# Antibody Fv designs against a Micromonosporaceae anti-sigma factor antagonist

The starting design is an antibody Fv that sits across a partly helical face of an anti-sigma factor antagonist from Micromonosporaceae. All structures and outcomes here are predictions, and no binding has been measured.

Target: MAHFEARTSTTPGRIVVTLTGECDLAAQPELTGVLSAAVRAAPVVVVDVGGLRFLDSTGLHGLVTAHQEARASGRHLYAVNAAGPVATVLDITGIGNLLRPPADDPRLAG

Starting design: VH: QVQLVQSGAEVKKPGASVKVSCETSGYTSSIGRFSWVRQAPGHGLEWMGWINAIFGLINYAQKLQGRVTMTTDTSTSTAYMELRSLRSDDTAVYYCARQDIDGIDQAYWGQGTLVTVSS VL: DIQMTQSPSSVSASVGDRVTITCRASQGIGDRLAWFQHKPGKAPKLLIYAHDNLQSGVPSRFSGSGSGTDFTLTISSLQPEDFATYYCQQSYSWPYTFGQGTRLEIK

The predicted pose of the binder on its target:
Amino acid sequence: MAHFEARTSTTPGRIVVTLTGECDLAAQPELTGVLSAAVRAAPVVVVDVGGLRFLDSTGLHGLVTAHQEARASGRHLYAVNAAGPVATVLDITGIGNLLRPPADDPRLAG
Amino acid sequence: QVQLVQSGAEVKKPGASVKVSCETSGYTSSIGRFSWVRQAPGHGLEWMGWINAIFGLINYAQKLQGRVTMTTDTSTSTAYMELRSLRSDDTAVYYCARQDIDGIDQAYWGQGTLVTVSS
Amino acid sequence: DIQMTQSPSSVSASVGDRVTITCRASQGIGDRLAWFQHKPGKAPKLLIYAHDNLQSGVPSRFSGSGSGTDFTLTISSLQPEDFATYYCQQSYSWPYTFGQGTRLEIK
């Protein structure tokens, strides 16, 4: 069975959520719960997707939903470190641009 | 072979609306988006926006916000761009575009649709 | 919005010439720059993506270079079919913006 894990860590002014493994339908409850909690707990959430081997439409919807929740409350959610197939699907969907951190904030460069 | 086929040329009066269609064949990605670009006579290319209806994502150029609606019909692989309250400076060739299988944006283009707005 | 400024506005050149067109972004855009060729009556054609990658089916006489805010399209030996208008476009942040274009004309 593919393993998915979401780990959180707090740095000044932000929460970093590190995702590893395969982000699919089975990961949805953990992904959604972790991201919503992070968005409510910090003004900036950075989602590190560099450890994902797989990201499907369910995982993509989870990221978009969390981004929308952040924006609705005046907060921000970004994704960093996309590579390989994960970067490809983020580019194809336009979600990569949606979640790109601002270039002029060195805390978010990544 | 990916092909994007757009609806035919249109002539409209100021204040009217136009809806341009873009039908895709041969496209293998179900998660891709449609982009729209226009060119007025004597002017450069202008990005209008893109839609990914699967994820509920739409982004319009700010100058068109409030006058443009982009939609898709997944059963026919067709995108639509509607521009309302037409003005003479909306006269342009309107293009749709999509990314290729590797995610390279605007790799495939429709043939263009001339919309002429005149009184 | 990120402004894209091309220069020159037009170039008059002969077949066989080397032509260089530049594009400057108003802020850093990483590698998110593309070059398009546009001829009257035809759709734009993607030439270069991610600043220096040649799109499939584009002749190798086209090349891209640059970084940060300054980018260049080079045609190493101009052919008759290369007379067209060329546009850069950034895709780093929306709205995605085009340069104003560079018209390449026969001398």

Numbering is sequential along each chain. Heavy-chain CDR-H1 and CDR-H3 meet the target helix around Asp91 and Ile92, while Phe55 in CDR-H2 lies against target Ser57, Leu60, His61, Thr93 and Ile95. Light-chain CDR-L3 meets target Asn97 and the loop carrying Arg100. This design is the first lead.

## Heavy-chain G32N and I54F, light-chain S91D and Y92G

This mutant comes out far behind in the prediction, with no reliable pose. In the starting design, light-chain Ser91 and Tyr92 hydrogen-bond to target Asn97 and Arg100, and Tyr92 also rests on Arg100 and Ala103. Glycine removes that ring, though any of the four replacements could be responsible.

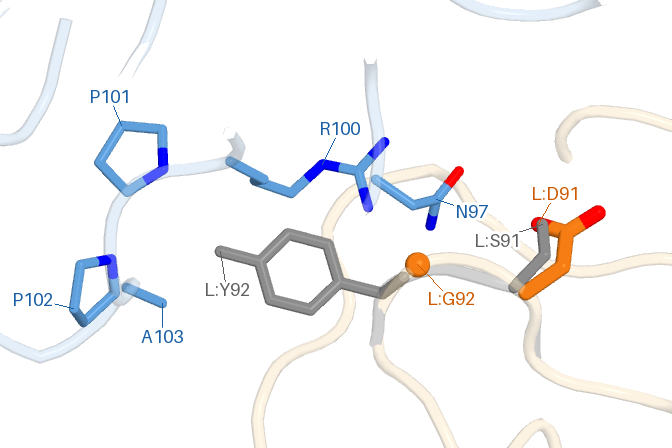
Light-chain Y92G and S91D, overlaid on the earlier pose near target Asn97 and Arg100, with old side chains gray, new ones orange and target residues blue. Only one of the repeated predictions is pictured each time, with dashes for its possible hydrogen bonds; only those that persist from model to model count as bonds in the text.

## Heavy-chain S29N and G103S, light-chain R32K

These replacements give a predicted gain and become the current lead. Light-chain Arg32 forms a salt bridge with target Asp91 but also sits near the positive Arg100, and Lys32 holds neither contact steadily here. Easing that repulsion may help. The heavy-chain positions, previously just grazing the target, make no lasting contact.

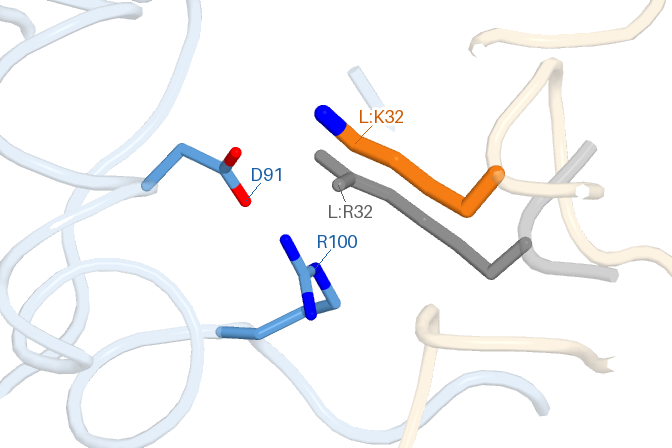
Light-chain R32K with target Asp91 and Arg100.

## Heavy-chain I54V, light-chain S91G

The mutant ranks lower than the current lead. Both side chains shrink at lightly engaged positions: heavy-chain 54 loses its faint touch on target His61, and light-chain 91 brushes only Asn97 instead of Asn97 and Arg100. Heavy-chain Arg33 gains packing on target Ile92, so the contacts hardly explain the loss.

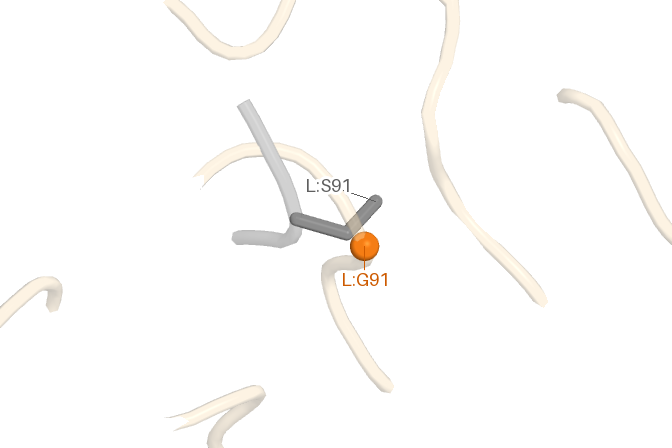
Close-up of light-chain S91G.

## Heavy-chain N52G and D100G, light-chain Y92G

The three glycines bring a large predicted loss and leave the pose uncertain. They remove the hydrogen bond from heavy-chain Asn52 to the target Thr93 backbone and the light-chain Tyr92 ring from target Arg100. Heavy-chain Asp100 only grazes the target, but glycine may also loosen its loop.

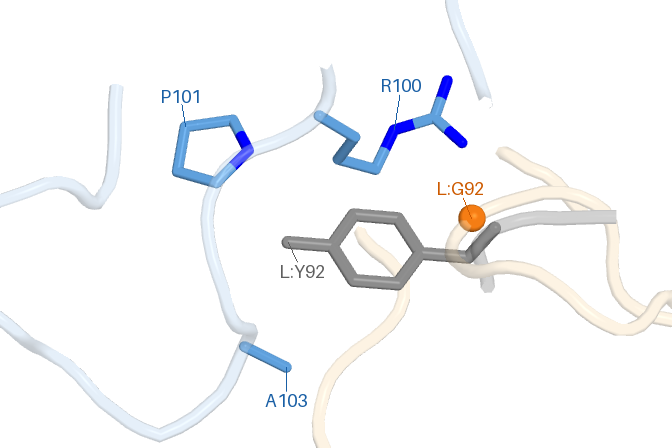
Light-chain Y92G, overlaid on the earlier pose beside target Arg100, Pro101 and Ala103.

## Heavy-chain I31V, F55Y and D100L, light-chain Q27L

This combination comes out behind in the prediction. Heavy-chain Tyr55 keeps most phenylalanine contacts but loses target Ser57, perhaps because its hydroxyl fits this largely nonpolar patch less well. Heavy-chain Val31 adds target Ile92 to its Thr93 contact, and neither new leucine engages the target steadily.

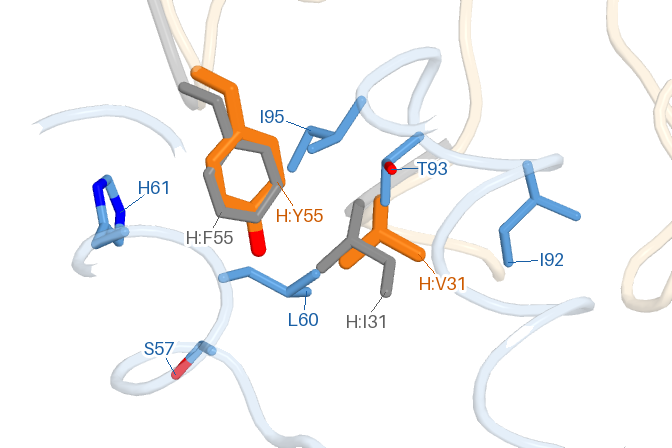
Heavy-chain F55Y and I31V with target Ser57, Leu60, His61, Ile92, Thr93 and Ile95.

## Heavy-chain G32I, I101D and I104P, light-chain S91D

The mutant ranks far lower, and its placement on the target is unresolved. In the current lead, heavy-chain Gly32 and Ile101 skim target Ile92, while heavy-chain Ile104 rests on target Asp91. Added bulk, two new negative charges and a backbone-restricting proline are all plausible causes.

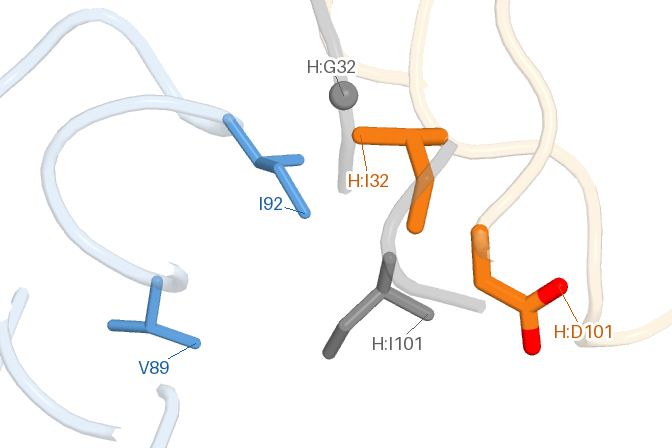
Heavy-chain G32I and I101D near target Val89 and Ile92.

## Heavy-chain I31L and W50F

The pair gives a predicted loss. Heavy-chain position 31 moves from target Thr93 to Ser57, and heavy-chain Arg33 also loses Thr93. Heavy-chain Phe50 still covers target Gly94, although with a smaller ring. Thinner packing around Thr93 may contribute.

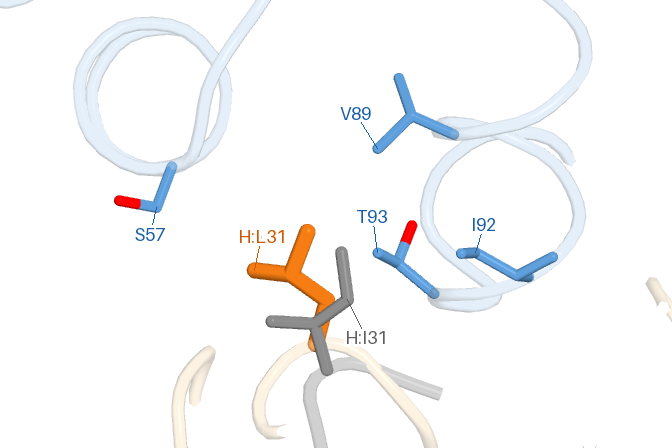
Heavy-chain I31L with target Ser57, Val89, Ile92 and Thr93.

## Heavy-chain G32A

This single replacement comes out far behind in the prediction. The glycine's slight contact with target Ile92 disappears, and heavy-chain Ile31, Arg33 and Phe55 all lose target Thr93. Light-chain Lys32 gains packing on target Asp91. With these neighbours, one extra methyl group appears to shift how the heavy chain sits.

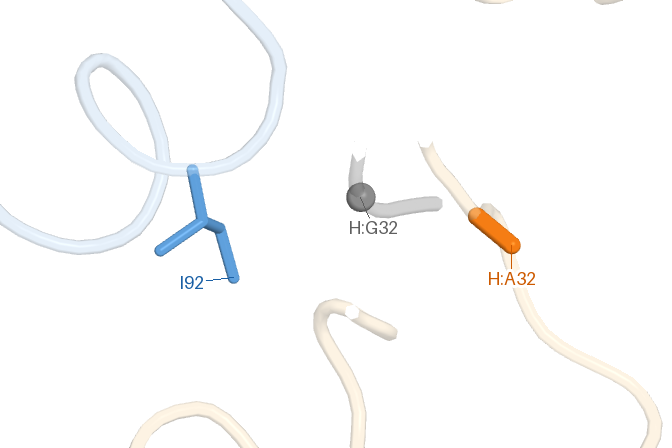
Heavy-chain G32A beside target Ile92.

## Heavy-chain R33L and F55Y, light-chain Y92F

A large predicted loss follows, with no dependable pose. Leucine cannot make the side-chain hydrogen bond from heavy-chain Arg33 to the target Asp91 backbone. The other replacements add a hydroxyl at the target Leu60 patch and remove one from the ring beside target Arg100. Their effects cannot be separated.

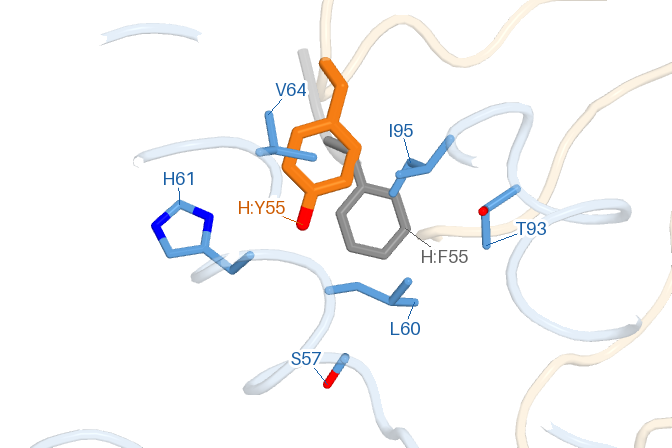
Heavy-chain F55Y among target Ser57, Leu60, His61, Val64, Thr93 and Ile95.

## Heavy-chain F55L and I104D, light-chain S91L and Y96E

This mutant ranks far lower and finds no settled pose. It gives up two rings: heavy-chain Phe55 on the target Leu60 patch, and light-chain Tyr96, which packs against and hydrogen-bonds to target Asn97. Heavy-chain Asp104 would also place a negative charge beside target Asp91, where repulsion is likely.

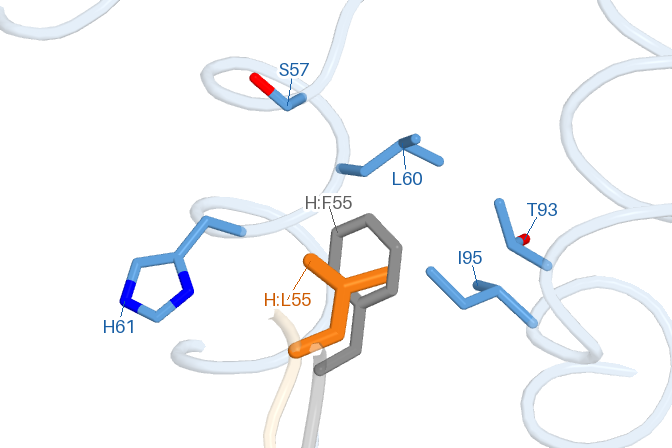
Heavy-chain F55L with target Ser57, Leu60, His61, Thr93 and Ile95.

## Heavy-chain R33G and I104T

The pair comes out ahead in the prediction and becomes the current lead. Heavy-chain Gly33 only grazes target Ile92, giving up the arginine's hydrogen bond to Asp91 and its packing on Thr93 and Gly94. Heavy-chain Thr104 reaches target Ile92 as well as Asp91, and heavy-chain Leu57 takes over Gly94 from Trp50. Smaller side chains may let the helix sit closer, though neither replacement is tested alone.

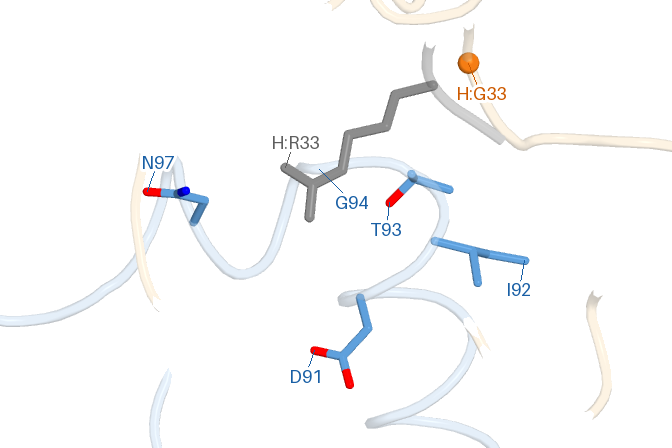
Heavy-chain R33G with target Asp91, Ile92, Thr93, Gly94 and Asn97.

## Heavy-chain I31L, G32A and Q99P, light-chain W94F

Together these give a predicted gain and are carried forward as the current lead. Heavy-chain Leu31 trades target Val89, Ile92 and Thr93 for Ser57, while heavy-chain Ala32 now packs against Ile92. Heavy-chain Gly33 forms a backbone-to-backbone hydrogen bond with Ile92, and Trp50 gains target Thr93 and Gly94. Heavy-chain Pro99 keeps Ile92, and light-chain Phe94 keeps target Asn97.

Both I31L and G32A appear in earlier losing mutants. The removal of heavy-chain Arg33 may have made room for them, or the accompanying replacements may compensate.

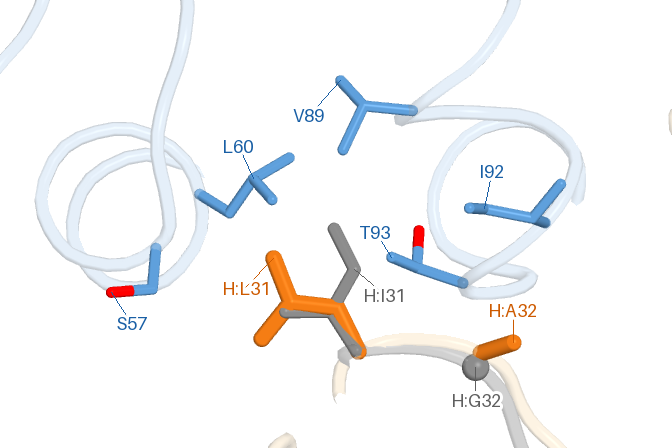
Heavy-chain I31L and G32A with target Ser57, Leu60, Val89, Ile92 and Thr93.

## Heavy-chain I101L, light-chain S91L and Y96P

The mutant ranks below the current lead. Light-chain Pro96 loses the tyrosine's packing and hydrogen bond at target Asn97, which a new backbone bond from light-chain Leu91 may not offset. Heavy-chain position 101 shifts from target Thr88 to Ile92. The bond between heavy-chain Gly33 and target Ile92 also goes, as does heavy-chain Leu57's contact with target Gly94.

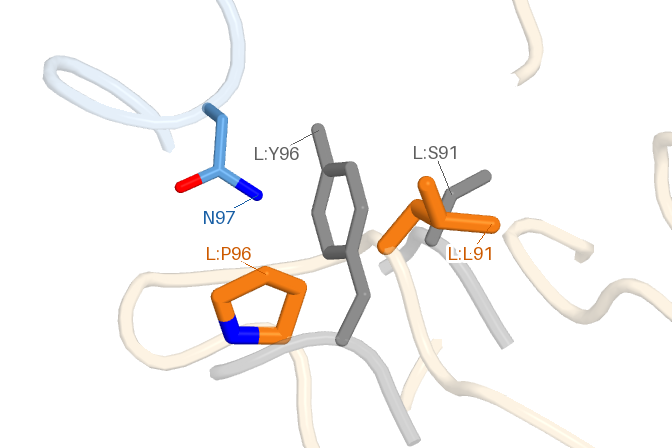
Light-chain S91L and Y96P beside target Asn97.

## Light-chain Y96W

Tryptophan ranks higher and joins the current lead. Like tyrosine, it both packs against and hydrogen-bonds to target Asn97, and light-chain Ser91 gains a backbone hydrogen bond to target Arg100. The gain belongs to this replacement alone, perhaps because the broader ring seats CDR-L3 better while retaining a hydrogen-bond donor.

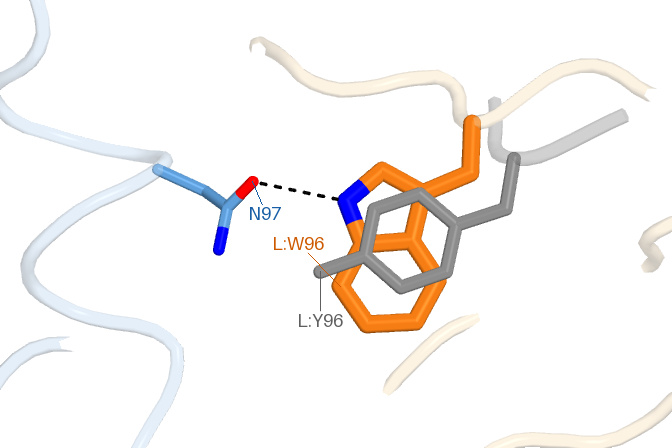
Light-chain Y96W beside target Asn97.

## Heavy-chain W50Q and T104N

These two come out far behind in the prediction. Heavy-chain Trp50 covers target Ile92, Thr93 and Gly94 and bonds to the Thr93 backbone, whereas glutamine merely skims Gly94. Heavy-chain Asn104 still touches target Asp91 but loses threonine's hydrogen bond to it and its packing on Thr88 and Ile92. Heavy-chain Gly33, Leu57 and Ile101 also lose contacts, suggesting a broad loosening along the helix.

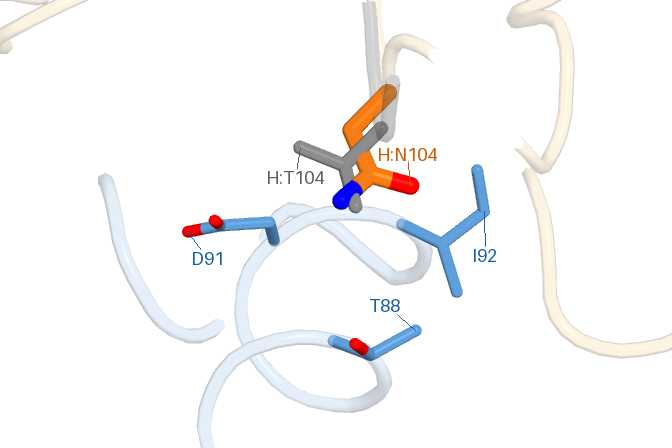
Heavy-chain T104N with target Thr88, Asp91 and Ile92.

## Heavy-chain I101D, light-chain K32T and F94W

The result is a large predicted loss. In the current lead, light-chain Lys32 forms a salt bridge with target Asp91 and lies against Arg100, which threonine only brushes. Heavy-chain Asp101 largely withdraws from target Thr88, and heavy-chain Trp50 and Thr104 lose their hydrogen bonds. Light-chain Trp94 adds target Gly94, and CDR-L3 gains backbone bonds to Asn97, but these apparently do not compensate.

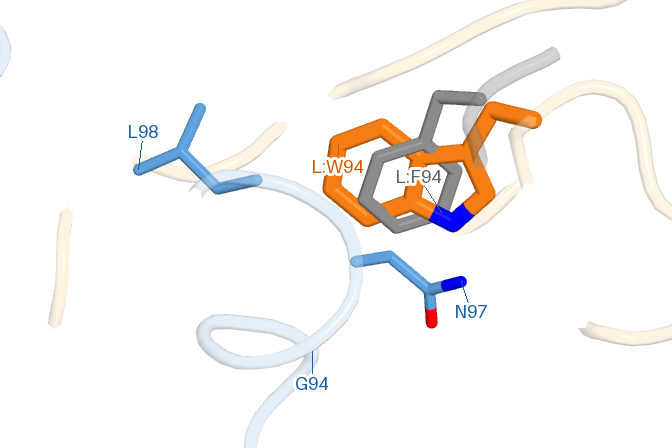
Light-chain F94W with target Gly94, Asn97 and Leu98.

## Heavy-chain N52D, light-chain S91D, Y92R and F94H

This mutant ranks far lower, with no trustworthy pose. Aspartate lacks the amide donor that heavy-chain Asn52 offers the target Thr93 backbone. Light-chain Arg92 would put a positive charge beside target Arg100, while light-chain Asp91 and His94 alter positions that meet Arg100 and Asn97. No single cause can be assigned.

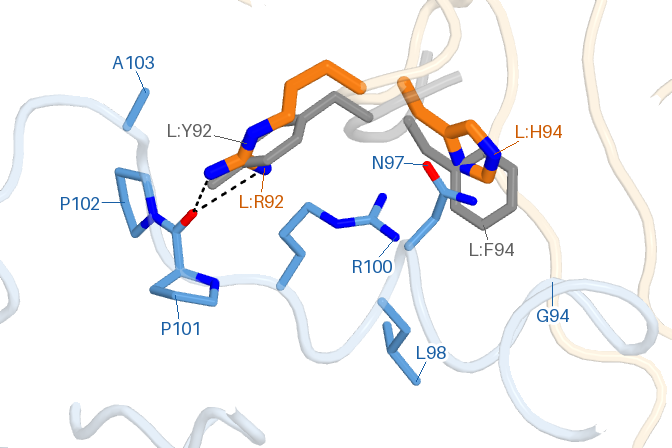
Light-chain Y92R and F94H near target Gly94, Asn97, Leu98 and Arg100.

## The final design

The best design carries heavy-chain S29N, I31L, G32A, R33G, Q99P, G103S and I104T with light-chain R32K, W94F and Y96W. It ranks far higher than the start, and its interface is predicted with confidence.

Final design: VH: QVQLVQSGAEVKKPGASVKVSCETSGYTNSLAGFSWVRQAPGHGLEWMGWINAIFGLINYAQKLQGRVTMTTDTSTSTAYMELRSLRSDDTAVYYCARPDIDSTDQAYWGQGTLVTVSS VL: DIQMTQSPSSVSASVGDRVTITCRASQGIGDKLAWFQHKPGKAPKLLIYAHDNLQSGVPSRFSGSGSGTDFTLTISSLQPEDFATYYCQQSYSFPWTFGQGTRLEIK

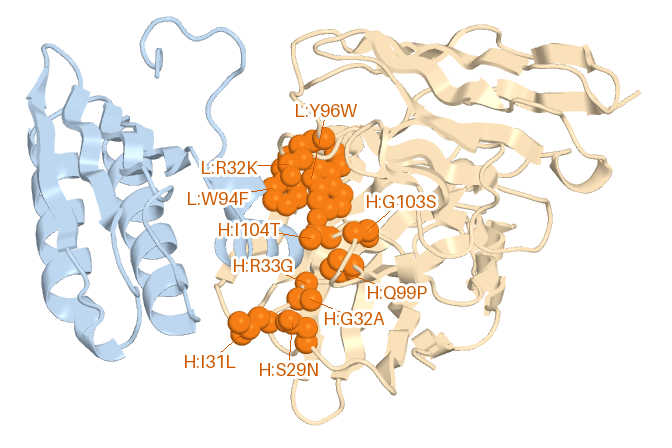
The final complex, with the target pale blue, the binder pale orange and side chains that differ from the start as orange spheres.

## What the predictions favor

The predictions favor close packing around target Ile92. Heavy-chain Ala32 and Pro99 supply compact nonpolar surfaces, and Gly33 supplies a backbone hydrogen bond. These work in combination, since Ala32 alone fares badly in the lead that still has Arg33. Nearby, the favored arrangement has heavy-chain Ile101 on target Thr88, with heavy-chain Thr104 hydrogen-bonding to target Asp91 and light-chain Lys32 pairing with its charge.

From target Thr93 to Leu98, and on the adjoining Leu60 patch, the preference is for rings and nonpolar bulk: heavy-chain Trp50, Phe55 and Leu57. Heavy-chain Trp50 and Asn52 also bond to the Thr93 backbone. Target Asn97 suits aromatics at light-chain 94 and 96, with a hydrogen-bond donor at 96, where tryptophan is the one improvement tested alone. Light-chain Ser91 and Tyr92 hold the target Arg100 loop.

The predictions argue against new acidic residues at this interface and against replacing heavy-chain Trp50, Asn52 or Phe55, or light-chain Ser91 or Tyr92. Every such mutant ranks lower, although each carries several replacements, so no one position is proven essential.